Redesigning a nanobody against a thiamine-binding domain protein

The target is a thiamine-binding protein domain-containing protein from Actinomycetota: MADITIEFTIEPFTDGAPGAHVTRAIEAVEALGISVEIGPFGSTVRVDETRAGEVLSALTTAAYANGATHVTIDTEKSASA

The starting binder is a nanobody (VHH): EVQLVESGGGVVQPGGSLRLSCAASGSTSGIRREYWYRQAAGIERELIATINRHGYTLYVDSVKGRFTISRDNSENTMYLQMNSLRAEDTGLYYCAARVRDGDDYYYYWGQGTLVTVSS

Backbone model:
Amino acid sequence: MADITIEFTIEPFTDGAPGAHVTRAIEAVEALGISVEIGPFGSTVRVDETRAGEVLSALTTAAYANGATHVTIDTEKSASA
Amino acid sequence: EVQLVESGGGVVQPGGSLRLSCAASGSTSGIRREYWYRQAAGIERELIATINRHGYTLYVDSVKGRFTISRDNSENTMYLQMNSLRAEDTGLYYCAARVRDGDDYYYYWGQGTLVTVSS
């Protein structure tokens, strides 16, 4: 069941090609078997509520390990289908 | 559904300032992120600034330090304060919003407001 939507942004913003802080964070989430919808200023993940913490840990750890200076996270419960 | 209406465009000299507005109406509680885009004649529309529902702002490098995005939630209106305008800022400026409805996200666009920077 997918219960949580997570929107996140990772700075610095790099117009054009995303830097390692962004690409490594997305890779870390995808390594958990979770698809990331990539947008121009931010990305979105939809995940089961029991795995939301795991996603937050993976994305923030990878972002800051690779040069991020700021991460914003907005989570909310998805309407179940 | 959300409707977006831009205003505030006009003609200004280089170095001048303009403030654009984007008034939102309809089901505005679903707005998760709002955007400013611009399009010069003959080139692709480019995203220049964004603000999330918590007020966090991001800018492309070409406008950092000159443009400020803000929002007045009581009026459901987003603003773009444009300072130190240059000829290359000339173009049609659009607002857009990413809006959640149920499990789906939708994008809504305004019709644009023209900014001309010329001496």
């Amino acid at each position: 069941m997918a219960d949580i939507t997570i929107e996140f942004t990772i700075e610095p913003f790099t117009d054009g090609a995303p830097g390692a802080h962004v690409t490594r964070a997305i890779e870390a989430v995808e390594a958990l078997g979770i698809s990331v919808e990539i947008g121009p200023f931010g990305s979105t993940v939809r995940v089961d509520e029991t795995r939301a913490g795991e996603v937050l840990s993976a994305l923030t750890t990878a972002a800051y390990a690779n040069g991020a200076t700021h991460v914003t996270i907005d989570t909310e419960k998805s309407a179940s289908a | 559904e959300v409707q977006l209406v831009e205003s505030g465009g006009g003609v200004v000299q280089p170095g001048g300032s303009l403030r654009l507005s984007c008034a939102a109406s309809g089901s505005t509680s679903g707005i998760r992120r709002e955007y400013w885009y611009r399009q010069a004649a003959g080139i692709e529309r480019e995203l220049i600034a964004t603000i999330n529902r918590h007020g966090y702002t991001l800018y492309v490098d070409s406008v950092k330090g000159r443009f400020t995005i803000s929002r007045d939630n009581s009026e459901n209106t987003m603003y773009l304060q444009m300072n130190s305008l240059r000829a290359e800022d000339t173009g049609l400026y659009y607002c857009a919003a990413r809006v959640r409805d149920g499990d789906d996200y939708y994008y809504y666009w305004g019709q644009g407001t023209l900014v001309t920077v010329s001496s």

The site spans target strands and neighbouring loops. Its strands expose the acidic E7, E11, D74 and E76 among several threonines, while its loops present the aromatic F13 and F41. At the start, binder R32, R33, R53 and R100 form salt bridges with the acidic surface. Numbering runs sequentially along each chain and follows no antibody scheme.

All structures and outcomes here are computed rather than measured, with each swap's effect inferred from a prediction of the interface. Each variant is compared with the parent sequence, the best design up to that point.

Variant 1. Problem: What happens when the binder takes Y56R in CDR2 together with R98W and Y107E in CDR3? Solution: Predicted affinity increases, and this becomes the parent sequence. Y56 hydrogen-bonds to target E11 and rests against H70 and T72, whereas R56 forms a salt bridge with E11 and a hydrogen bond with H70. W98 trades arginine's hydrogen bond to target T44 for broad contact with E7, F41, G42 and T44. E107 reaches target P40 and F41, where tyrosine has no stable partner. Any of the swaps could contribute to the gain.

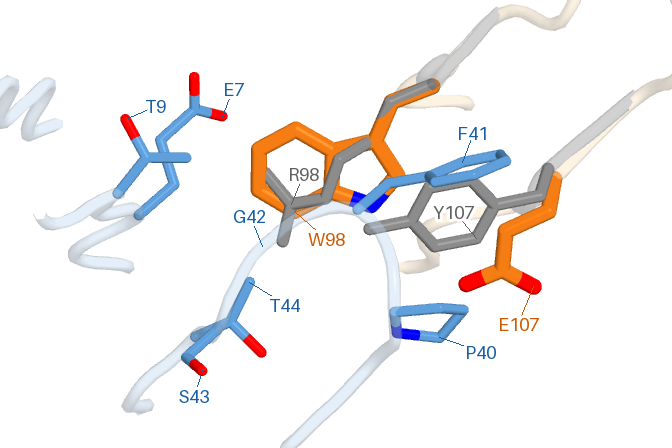
R98W and Y107E are shown with target E7, P40, F41, G42 and T44, with old side chains gray, new ones orange and target residues blue. Each close-up shows one of several predicted models, with close polar atoms joined by dashes; only those that persist from model to model count as bonds in the text.

Variant 2. Problem: How does the binder fare with E107Q, which replaces a CDR3 acid with its amide? Solution: It comes out behind in the prediction, so E107 stays. Glutamine loses glutamate's contact with target P40 and F41, the binder shifts, and its R32 gives up salt bridges to target E7 and D74. Since the side chains are similar in size, charge may matter, although these uncharged target neighbours do not explain why.

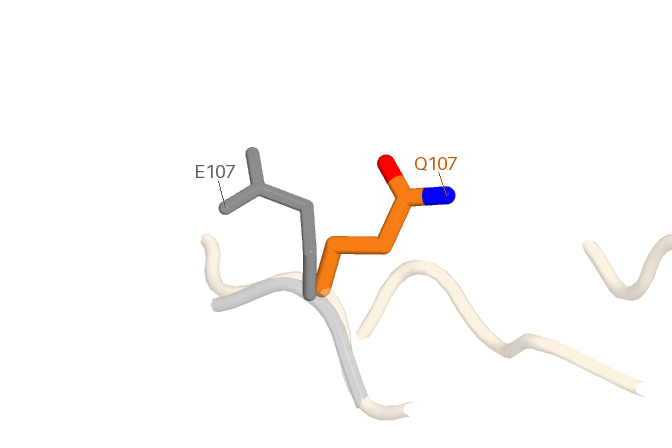
E107Q is shown, with no target residue near enough to be drawn.

Variant 3. Problem: What does exchanging one CDR3 aromatic for another, W98Y, do? Solution: It brings a predicted loss, and W98 is kept. Tryptophan spreads across target E7, F41, G42 and T44, while tyrosine only grazes T44. Binder R32 also loses its salt bridges to target E7 and D74, though binder R33 picks up E7. The larger ring system probably covers this patch better.

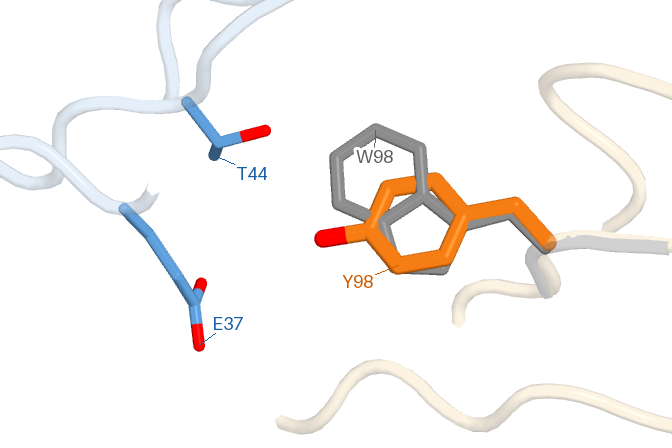
W98Y is shown with target E37 and T44.

Variant 4. Problem: What follows from adding a positive charge to CDR3 through Y105R? Solution: Predicted affinity decreases sharply, and the swap is dropped. Y105 lies against target T5, E7 and T44 and hydrogen-bonds to E7. With arginine, the binder has no reliable placement, so new contacts cannot be read. A charge complementary to target E7 appears to be no substitute for tyrosine's ring and hydroxyl.

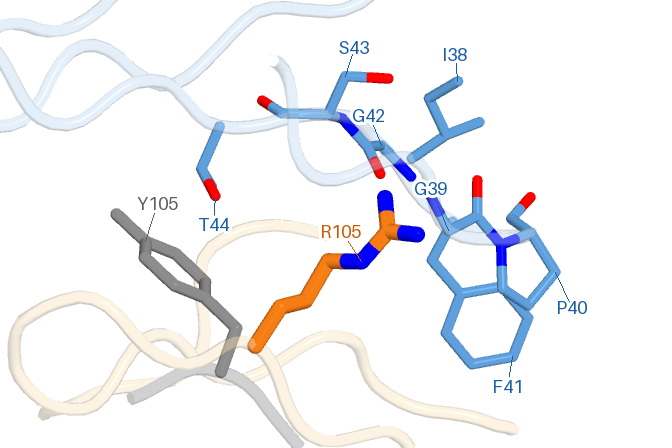
Y105R is shown with the target stretch from I38 to T44.

Variant 5. Problem: Where do R32Y and R33N in CDR1, plus G102H in CDR3, leave the binder? Solution: It falls far behind in the prediction, and the parent sequence stands. In the parent, R32 pairs with target E7, D74 and E76, R33 engages target T9, E11 and F13, and G102 just brushes target A79. The variant's position is uncertain. Removing positive charges from an acidic site is a plausible cause, but no swap is tested alone here.

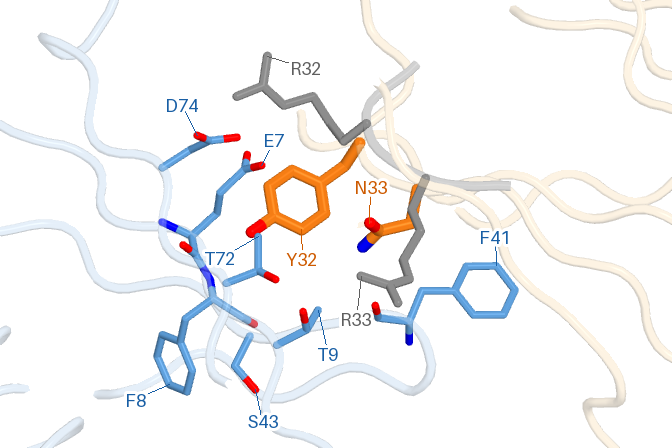
R32Y and R33N are shown with target E7, T9, F41 and D74.

Variant 6. Problem: What is the effect of Y35R in CDR1 with Y105D in CDR3? Solution: The predicted loss is large, and neither swap is kept. Y35 normally sits against target F41 and hydrogen-bonds to its backbone, while Y105 bonds to target E7. No dependable complex emerges for the variant. Losing either ring may hurt, and D105 could also repel target E7.

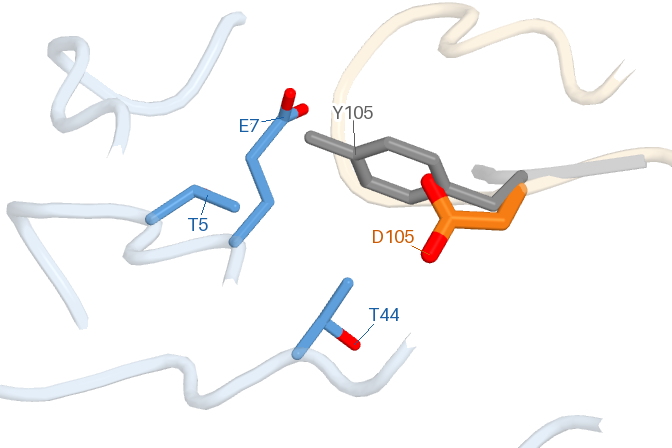
Y105D is shown with target T5, E7 and T44.

Variant 7. Problem: How does the prediction respond to D103N in CDR3? Solution: It is essentially unchanged, and the parent sequence retains D103. Asparagine gives up the salt bridge to target R46 and hydrogen bonding to S80, but still touches S78 and A79 and bonds to the A79 backbone. The lost interactions seem to add little, perhaps because water competes for them.

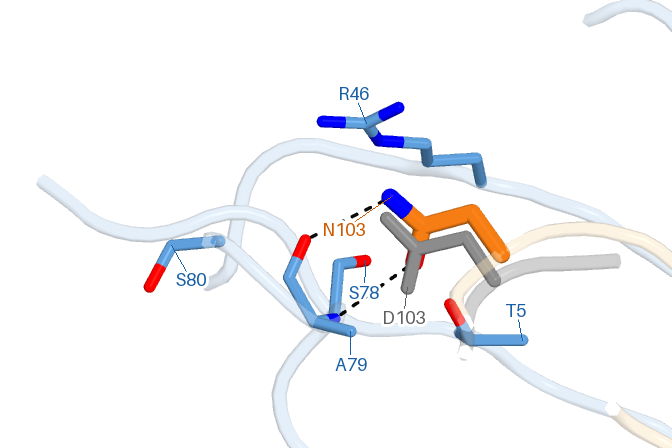
D103N is shown with target R46, S78, A79 and S80.

Variant 8. Problem: What comes of R56H in CDR2 combined with R100T and E107N in CDR3? Solution: Predicted affinity decreases steeply, so the set is discarded. The swaps remove the side chains that form salt bridges with target E11 and E76, along with the glutamate beside target P40 and F41. The binder can no longer be placed with confidence, and the blame cannot be assigned to any single swap.

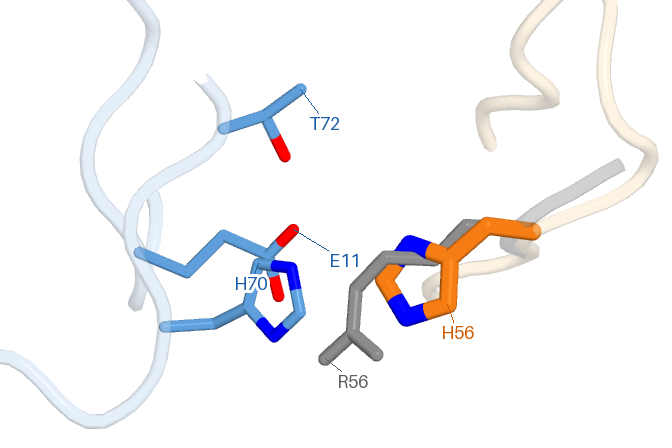
R56H is shown with target E11, H70 and T72.

Variant 9. Problem: What if arginines enter CDR2 and CDR3 through L58R and E107R? Solution: This variant comes out far behind in the prediction and is set aside. L58 contacts target E11 and F13, and E107 contacts target P40 and F41, but where the arginines would sit is unresolved. Both positions adjoin nonpolar target side chains, which may make them poor places for positive charge despite the acidic strands nearby.

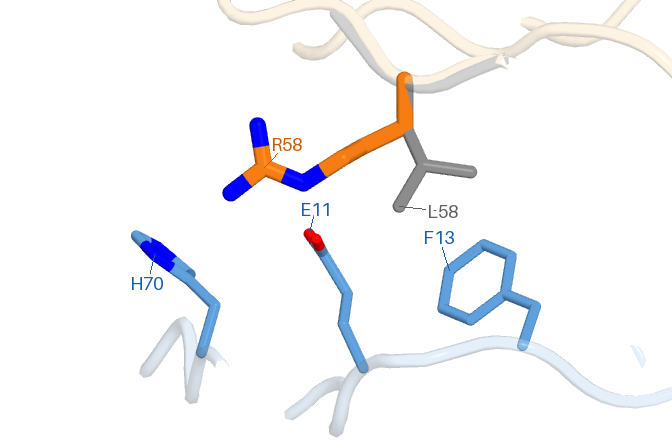
L58R is shown with target E11, F13 and H70.

Variant 10. Problem: What does shortening a CDR2 side chain with L58V do? Solution: It gives a predicted gain, and V58 enters the parent sequence. Leucine touches target E11 and F13, while valine keeps only F13. The nonpolar contact survives, but the contacts alone do not explain the improvement.

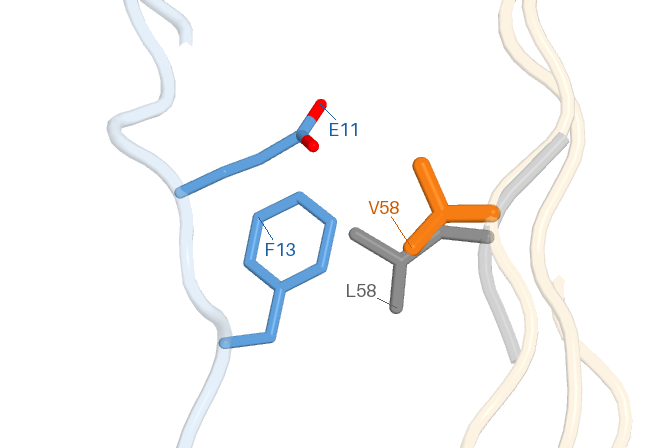
L58V is shown with target E11 and F13.

Variant 11. Problem: How do R33Y in CDR1 and R100H and G102M in CDR3 fare together? Solution: They produce a large predicted loss and are not carried forward. Y33 preserves arginine's hydrogen bond to target T9 and adds contact with F41. H100 only skims target E76, where R100 forms a salt bridge, and M102 finds no lasting partner. Binder Y35 also loses its hydrogen bond to the target F41 backbone, and binder Y37 loses contact with that residue. Either the missing salt bridge or this rearrangement could be responsible.

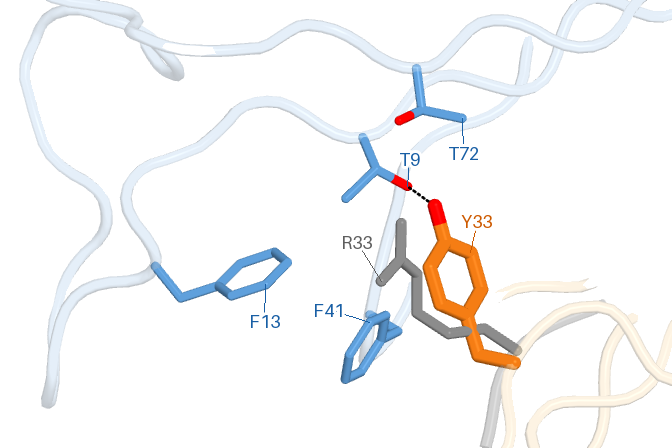
R33Y is shown with target T9, F13, F41 and T72.

Variant 12. Problem: What happens with R33H alone in CDR1? Solution: The prediction stays about level, and R33 remains. Histidine still rests against target T9 but lacks arginine's hydrogen bond to it. In this background, neither that bond nor arginine itself appears essential.

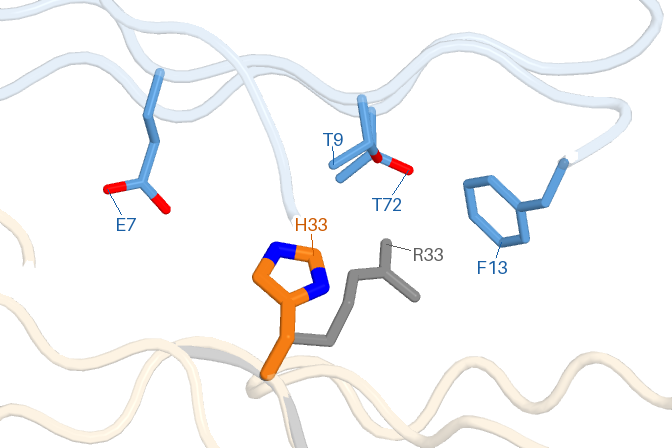
R33H is shown with target E7, T9, F13 and T72.

Variant 13. Problem: What results from the smaller residues of R32G in CDR1 and Y105V in CDR3? Solution: Predicted affinity decreases greatly, leaving the parent sequence unchanged. In the parent, R32 forms salt bridges with target E7 and E76, while Y105 hydrogen-bonds to target E7 and lies against T44. The variant's binding geometry is uncertain, but neither glycine nor valine has a side chain capable of those polar bonds, which may explain the loss.

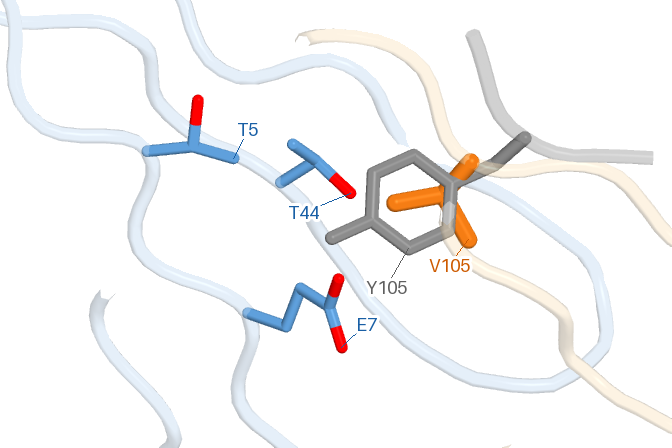
Y105V is shown with target T5, E7 and T44.

Variant 14. Problem: How does the binder respond to R33N in CDR1 with R53K and R56D in CDR2? Solution: It lands far behind in the prediction, and none of the swaps is kept. The original arginines engage target T9, D74 and E11, respectively, and no trustworthy arrangement is found for their replacements. Lysine conserves its position's charge, whereas D56 would face the like charge of target E11. Repulsion is a reasonable suspect, though it is not isolated.

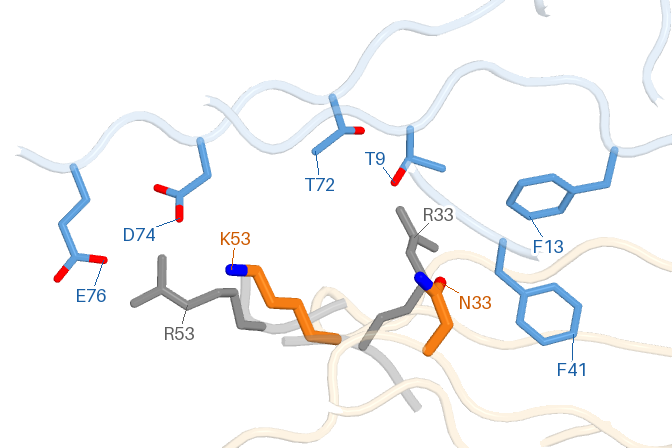
R33N and R53K are shown with target T9, F13, D74 and E76.

Variant 15. Problem: What do R56H and V58F do together in CDR2? Solution: The pair comes out ahead in the prediction and joins the parent sequence. H56 replaces the salt bridge to target E11 with a hydrogen bond and nestles against E11 and H70. Where valine meets only target F13, F58 covers E11, P12 and F13. Broader ring contact may compensate for the lost charge, although the credit belongs to the pair. R56H also appears in variant 8, so a losing combination need not rule out each of its swaps.

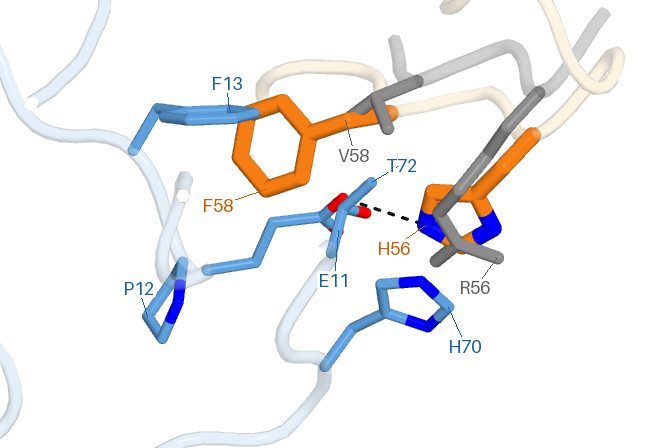
R56H and V58F are shown with target E11, P12, F13 and H70.

Variant 16. Problem: What is the effect of E107D, which keeps the CDR3 charge on a shorter side chain? Solution: Predicted affinity decreases, and E107 is retained. Glutamate touches target P40 and F41, but aspartate reaches only F41. Taken with E107Q, this suggests that both length and charge matter here.

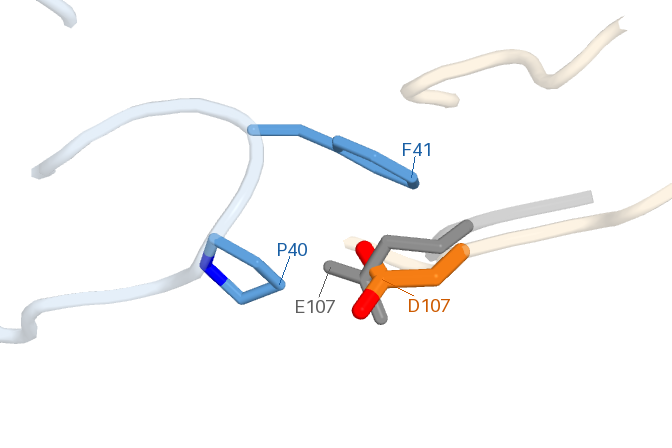
E107D is shown with target P40 and F41.

Variant 17. Problem: What follows from R32V in CDR1 with E107R in CDR3? Solution: The result is a large predicted loss, and the parent sequence holds. Valine cannot reproduce R32's salt bridges to target E7, D74 and E76, and R107 reverses the charge beside target P40 and F41. Either change could matter, and the modelled complex is too uncertain to reveal new contacts.

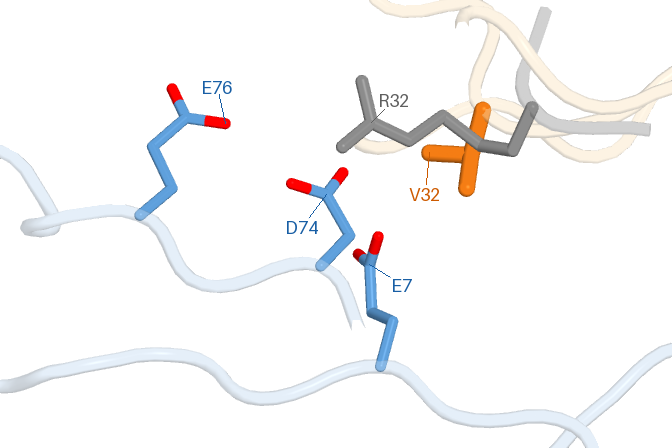
R32V is shown with target E7, D74 and E76.

The best design overall is variant 15, which carries Y56H, L58F, R98W and Y107E relative to the start and comes out far ahead of it, with a confidently predicted interface.

Its sequence is: EVQLVESGGGVVQPGGSLRLSCAASGSTSGIRREYWYRQAAGIERELIATINRHGHTFYVDSVKGRFTISRDNSENTMYLQMNSLRAEDTGLYYCAAWVRDGDDYYEYWGQGTLVTVSS

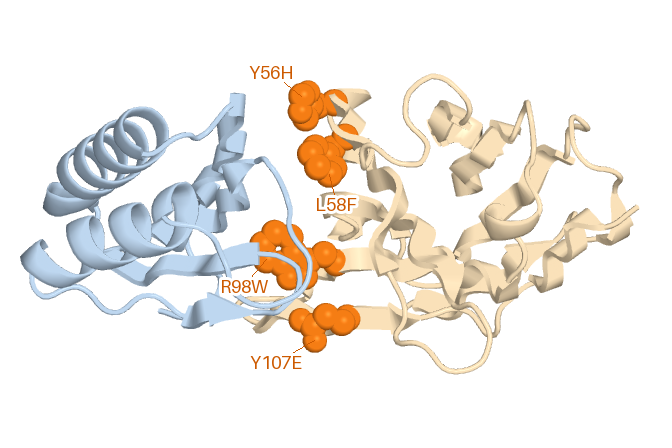
The final complex is shown with the target pale blue, the binder pale orange and the side chains that differ from the start as orange spheres.

Against the target's acidic strands, the predictions favor well-placed arginines and hydrogen-bonding rings. Binder R32, R53 and R100 together meet target E7, D74 and E76, though these arginines are only ever replaced alongside other residues. Single swaps support tyrosine at binder position 105, bonded to target E7, and tryptophan at binder position 98, spread over target F41, G42 and T44.

Around the target's loops, the predictions favor broad contact. Binder Y35, Y37 and W109 gather around target F41, and glutamate at binder position 107 reaches both that ring and target P40. Binder H56 and F58 are favored as a pair against target E11, P12, F13 and H70. Binder positions 33 and 103 look more tolerant, accepting histidine and asparagine, respectively.

In the binder, the predictions argue against a smaller ring at 98, arginine at 105, and a neutral or shortened replacement for E107. With less certainty, they also discourage stripping the arginines that face the target's acids, placing an acid at 56, or adding positive charge beside the target's nonpolar loop residues.